# Mutating a nanobody against an MmcQ/YjbR family protein

The starting design is a nanobody that rests all three CDR loops on a mostly helical face of its target, an MmcQ/YjbR family DNA-binding protein from a Chloroflexota bacterium. All structures and outcomes here are computed, not measured.

Target: MTVEDAARLALALPEVNEGTRFGHRTWFVAGQGFAWERPLSKADVRRLGGEPPPEGPLLAVRVANLEEKEVLMMDPPHGFFDIEHFRGYPAVLVRLQLVDEDLLKMALVEAWHACAPPSLAAVAPPRPLRREG

Starting nanobody: QVQLVESGGGLVQPGGSLRLSCVDSRSNFGIYVKNWYRQAPGKERELVAALRPLGRTIYADSVKGRFTISRDNAKNTVYLQMRDLKPEDTAVYYCNLLDLFLVSVSPWGQGTQVTVSS

Here is the predicted structure of the unmutated complex.
């Protein structure tokens, strides 16, 4: 997947808008950034301890809380990883080149729910409960 | 057009177990937010359990440790395993599956009755 794919999928979620934070594309729900471009900083690379940095674009996604992050990271999906900068913070990194559309959708739904106010989450989907073909 | 079918309810004694099933034939089952609700006579419908696409589970306090939500994506099925059932669990149980990316109905089915009596 690409950053453009992530943008398209994030913007398809209810009440999402795109902006920037610290010079990087960020997707917000109700003013909360739930997903954002997150290239590794020089400090992040140093903390890898000589391991080669991951190739391609990185997307950060929120997780509901630190307990859920721990469960996710015990057996993470391929392309999901953590960095020391996110220690104590409920977010993980996704290597977009290593994930398919379904996995990226799953990550974005989880991140959206982590940040959306309960009143908004209770009224999804964005259309009436009747199916339209 | 909607093919959501709840099943697995019945009459059970206190301390018993039941497994509810909800089948949905829509193609995006894996990304749905999966919910079980219940409604007892004279009460409002309440969330019992939810399962997020990456496997996060949420439970009402009254059922924690006794109920387990799970899924089988190959069968387009979400389950509610209920253990140590109590009379207070008596209700009609409803499945609700939400696709946040598509314009699709998140219908209420007819539900499945669970009755716990001594």

Numbering is sequential along each chain, with no antibody scheme. In CDR1, I31 lies against target K105 and M106, and V33 meets target H113. In CDR2, R52, P53 and L54 cover the target helix from M106 to H113, while R56 reaches target A64 and E68. CDR3 sets L100 against target L13, P14, W112 and H113, and F101 among target L9, L13, K105 and V109.

Each step mutates the best design so far, called the reference, and is compared with it.

## F101L

What happens when leucine replaces this CDR3 phenylalanine? Computed binding goes down, and F101 stays. The ring sits among target L9, L13, K105 and V109, a largely hydrophobic patch, whereas the leucine variant cannot be placed reliably. Leucine is also hydrophobic, but may be too small or unsuitably shaped to fill the site.

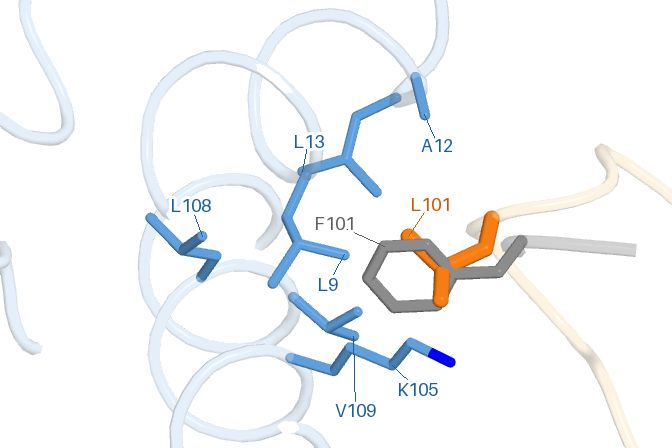
F101L near target L9, L13, K105 and V109, with the old side chain gray, the new one orange and target residues blue. Throughout, dashed lines are the polar contacts of just the one model drawn; some don't hold up in repeat predictions, and the text doesn't count them.

## V103P

How does a proline fare in CDR3? It ranks better and becomes the reference. V103 only grazes target R127, and P103 makes no lasting contact. The nanobody shifts, and its L100 loses touch with target L13. These contacts do not explain the gain, though proline restricts the backbone and might favor a useful loop shape.

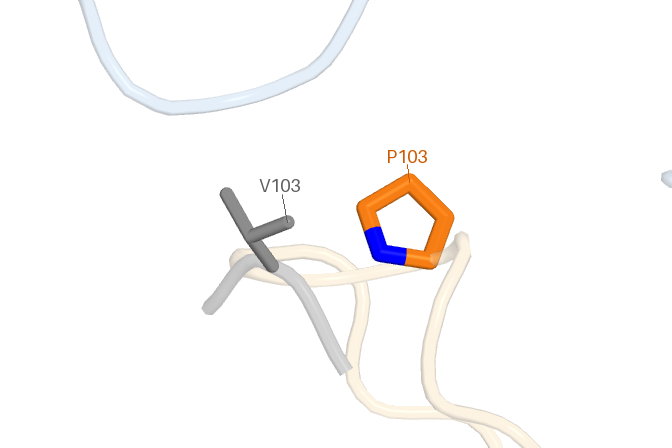
V103P, with the old binder laid onto the new pose and no target residue close enough to draw.

## F101M

Can methionine stand in for F101? The variant underperforms in silico and is dropped. In the reference, the ring touches target L9, A12, L13, K105 and V109. Methionine keeps all but V109, which the binder's L100 also loses. A flexible chain seems to fill this patch less well than a broad, flat ring.

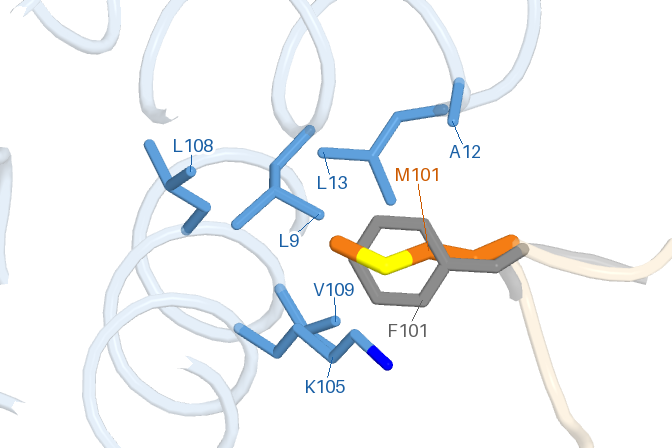
F101M among target L9, A12, L13, K105 and V109.

## V33T+L54N+F101W

What about a mutation in every CDR? The combination comes out far behind in the prediction, and none of it is kept. Previously, V33 met target H113, L54 lay on target M106 and E110 with a backbone hydrogen bond to the latter, and F101 occupied its patch. The variant has no dependable placement. Added polarity or tryptophan's bulk could be responsible, but their effects cannot be separated.

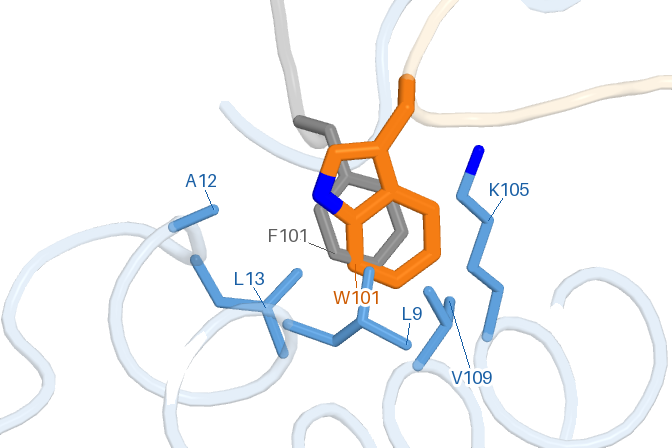
F101W with target L9, A12, L13, K105 and V109.

## R56S

What does trading a long arginine for serine do in CDR2? Computed binding goes up sharply, and S56 joins the reference. R56 formed a salt bridge with target E68. Serine gives that up but still touches E68, and it hydrogen bonds to target E110, including through the backbone. The binder's L54 also gains contact with target A107. A small hydroxyl side chain plausibly lets the loop settle against the helix, which appears to outweigh the lost charge pair.

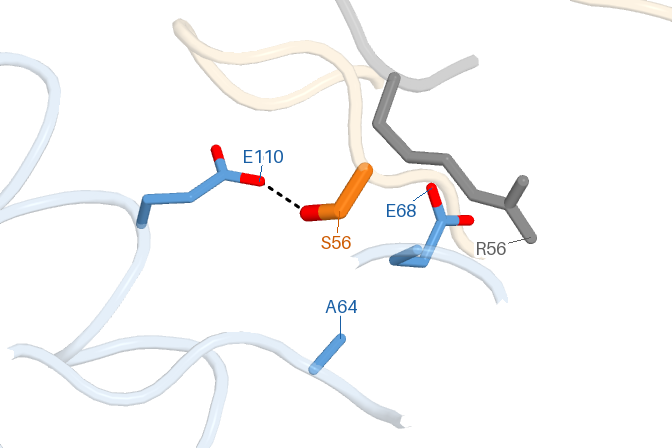
R56S beside target A64, E68 and E110.

## I31V

Does trimming a carbon from I31 matter? The ranking hardly moves, so isoleucine stays. Valine keeps target D102 and K105 but loses M106, suggesting that this particular contact adds little.

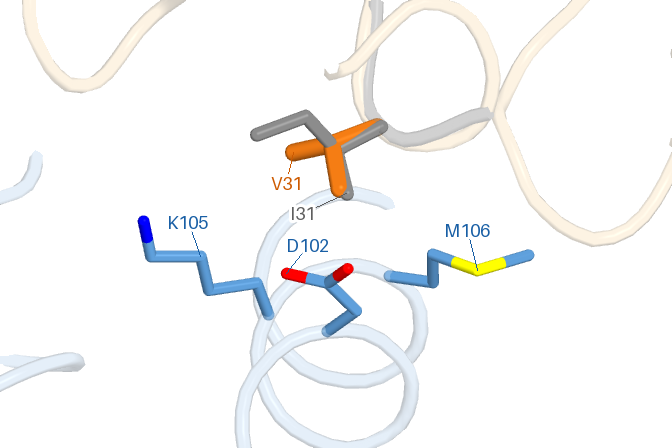
I31V next to target D102, K105 and M106.

## N28T+G30S+S56R

What if arginine returns alongside two CDR1 mutations? The design ranks far worse, leaving the reference unchanged. T28 loses a faint contact with target D102, while S30 brushes it along with target M106. R56 recovers the salt bridge to target E68 but forfeits the hydrogen bonds to E110, and the binder's W108 lets go of target P125 and R127. Position 56 is the likeliest cause, since the opposite mutation alone brought a large gain.

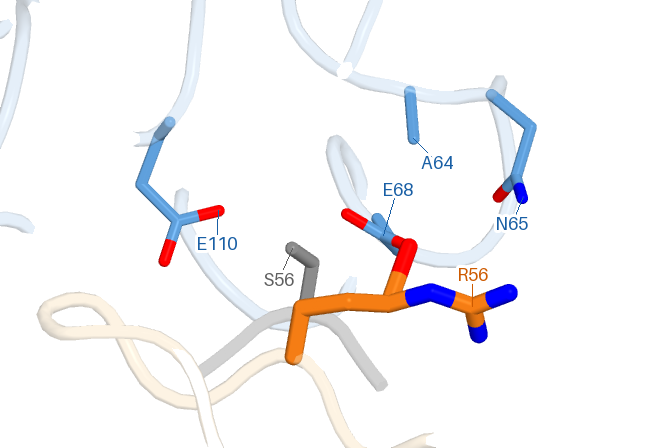
S56R with target A64, N65, E68 and E110.

## S56N

Is asparagine, another neutral polar residue, interchangeable with S56? Computed binding drops steeply, and serine is retained. N56 still touches target E68, but the hydrogen bonds to target E110 disappear. Polarity alone seems insufficient: serine's short reach probably puts its donor where the glutamate can accept it.

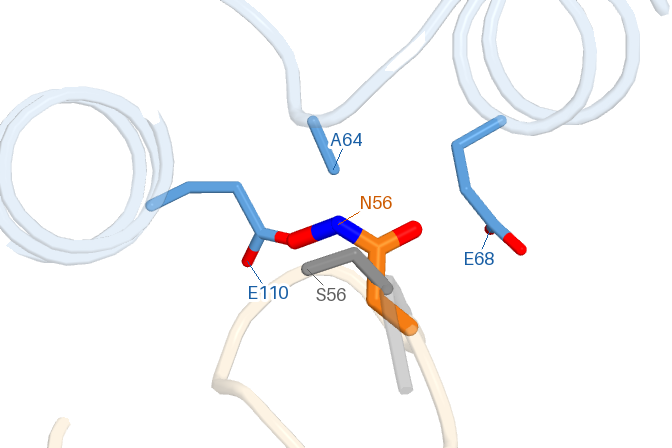
S56N near target A64, E68 and E110.

## R52Q+S56D+F101D

How does the interface take a shift toward negative charge? This variant underperforms badly in silico and is discarded. In the reference, R52 hydrogen bonds to target H113, S56 bonds to target E110, and F101 fills its patch. With the mutations, no convincing arrangement emerges. Aspartate would face glutamates at binder position 56 and hydrophobic residues at 101, both plausible penalties, though neither is tested alone.

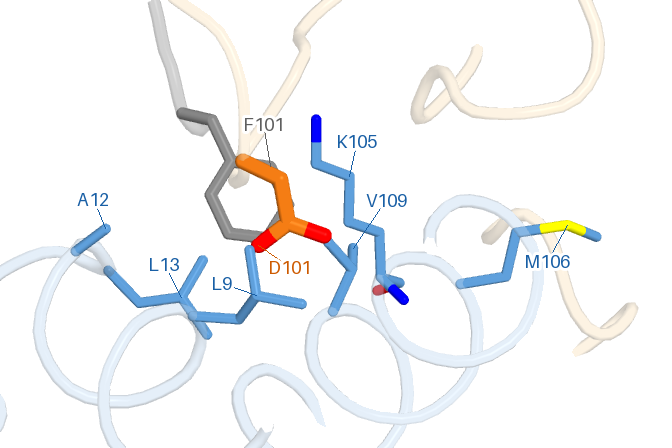
F101D, with the variant laid onto the earlier design's pose, near target L9, L13, K105 and V109.

## L100I

Does it matter where the side chain at binder position 100 branches? Isoleucine ranks worse, so L100 remains. Both isomers touch target L13, P14, V109 and W112, so the local contacts do not explain the difference. Farther away, the binder's W108 loses its hydrogen bond to the backbone of target P125, perhaps because branching nearer the backbone nudges CDR3.

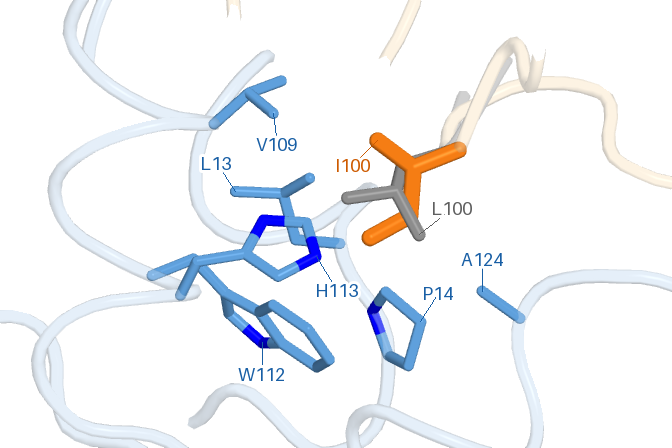
L100I against target L13, P14, V109 and W112.

## G30S+I31V+R52L

What comes of pairing two small CDR1 changes with leucine at 52? The trio comes out ahead in the prediction, and all three enter the reference. S30 skims target M106 as glycine did, and V31 keeps isoleucine's contacts with target D102, K105 and M106. L52 gives up arginine's hydrogen bond to target H113 but lies against both H113 and E110. That is the clearest contact change, and leucine may fit their carbon surfaces well, but no variant isolates it.

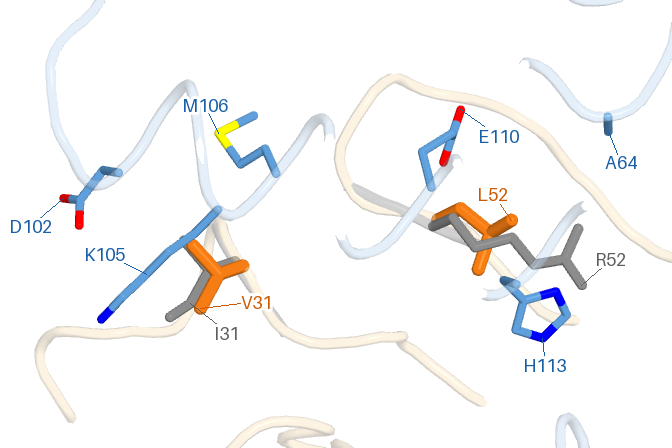
I31V and R52L with target D102, K105, M106, E110 and H113.

## L54D

Can aspartate take the place of L54? Computed binding falls a long way, and leucine stays. By now L54 nestles among target L72, F80, M106, A107 and E110, while the aspartate variant finds no reliable fit. Putting a negative charge in a mostly hydrophobic pocket, beside a glutamate, is probably costly.

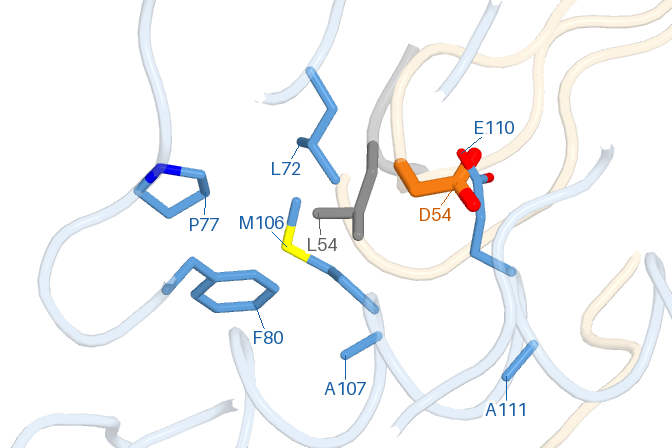
L54D, with the variant laid onto the earlier design's pose, among target L72, F80, M106, A107 and E110.

## L100W+F101E+P103M

What does a broader rewrite of CDR3 do? It ranks far worse and is set aside. The reference has L100 on target P14 and W112, F101 in its patch, and P103 just reaching target P14 and P125. How the variant would sit is uncertain. Extra bulk, a charge in a hydrophobic site and the loss of proline could each contribute.

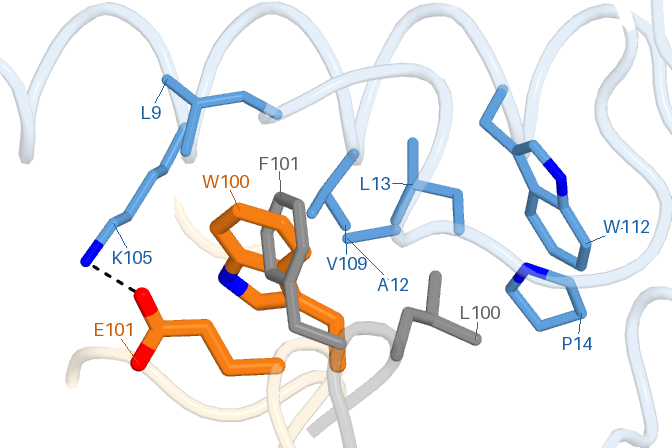
L100W and F101E with target L9, L13, P14, V109 and W112.

## I58E

How does glutamate do at binder position 58? The prediction is essentially level, and I58 is kept. Isoleucine's glancing contact with target H113 becomes a hydrogen bond, and binder G55 gains a backbone hydrogen bond to target E110. Meanwhile, binder S106 loses target P125. The changes may offset each other, or the new bonds may offer little over bonding to water.

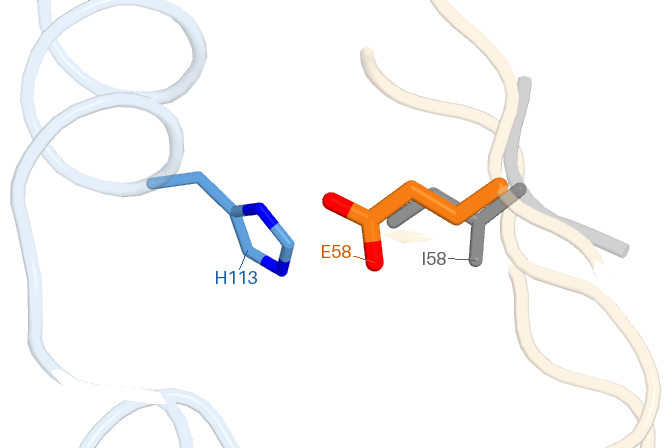
I58E beside target H113.

## S30D

Does a negative charge in CDR1 make a difference? Computed binding stays about the same, so the reference keeps S30. Either residue only brushes target M106, and a new contact between binder W108 and target A124 brings no evident benefit. Position 30 likely lies at the rim, where a charge can stay hydrated.

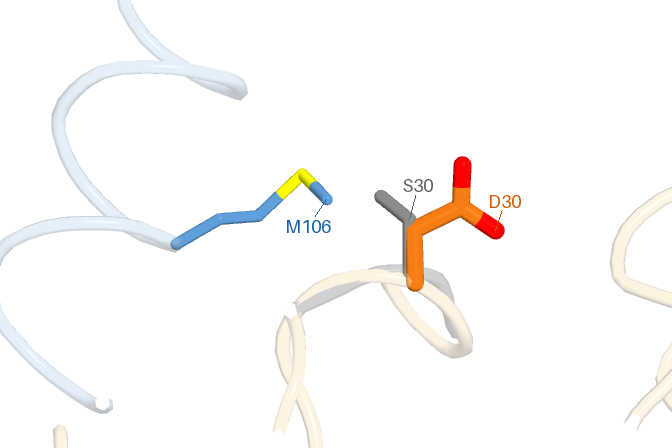
S30D near target M106.

## The resulting design

The best design carries G30S+I31V+R52L+R56S+V103P. It ranks far better than the start, and its interface is predicted with confidence.

Final nanobody: QVQLVESGGGLVQPGGSLRLSCVDSRSNFSVYVKNWYRQAPGKERELVAALLPLGSTIYADSVKGRFTISRDNAKNTVYLQMRDLKPEDTAVYYCNLLDLFLPSVSPWGQGTQVTVSS

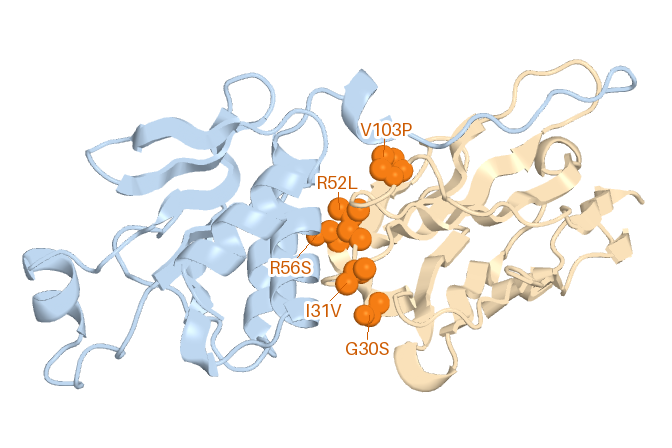
The final complex, with the target pale blue, the binder pale orange and side chains that differ from the start as orange spheres.

## What this target wants

The predictions favor hydrophobic anchors around the target helix running from D102 to H113. Binder position 101 prefers phenylalanine to leucine or methionine in the patch formed by target L9, A12, L13, K105 and V109. Leucine suits binder position 54, against target L72, F80 and M106, and position 100, against target P14 and W112, where even isoleucine falls behind.

The key polar residue is a small serine at binder position 56, hydrogen bonded to target E110. Proline is favored at 103 despite little direct contact, while L52 is supported only together with S30 and V31. The binder's V31 and P53 add contacts along the helix, and its Y94, S106 and W108 meet the target loop at P125 and R127.

The predictions argue against arginine or asparagine at 56 and aspartate at 54. Acidic residues at 101 also look unfavorable, although they appear only in combinations. At the rim, binder positions 30 and 58 tolerate negative charge, with no clear gain in computed binding.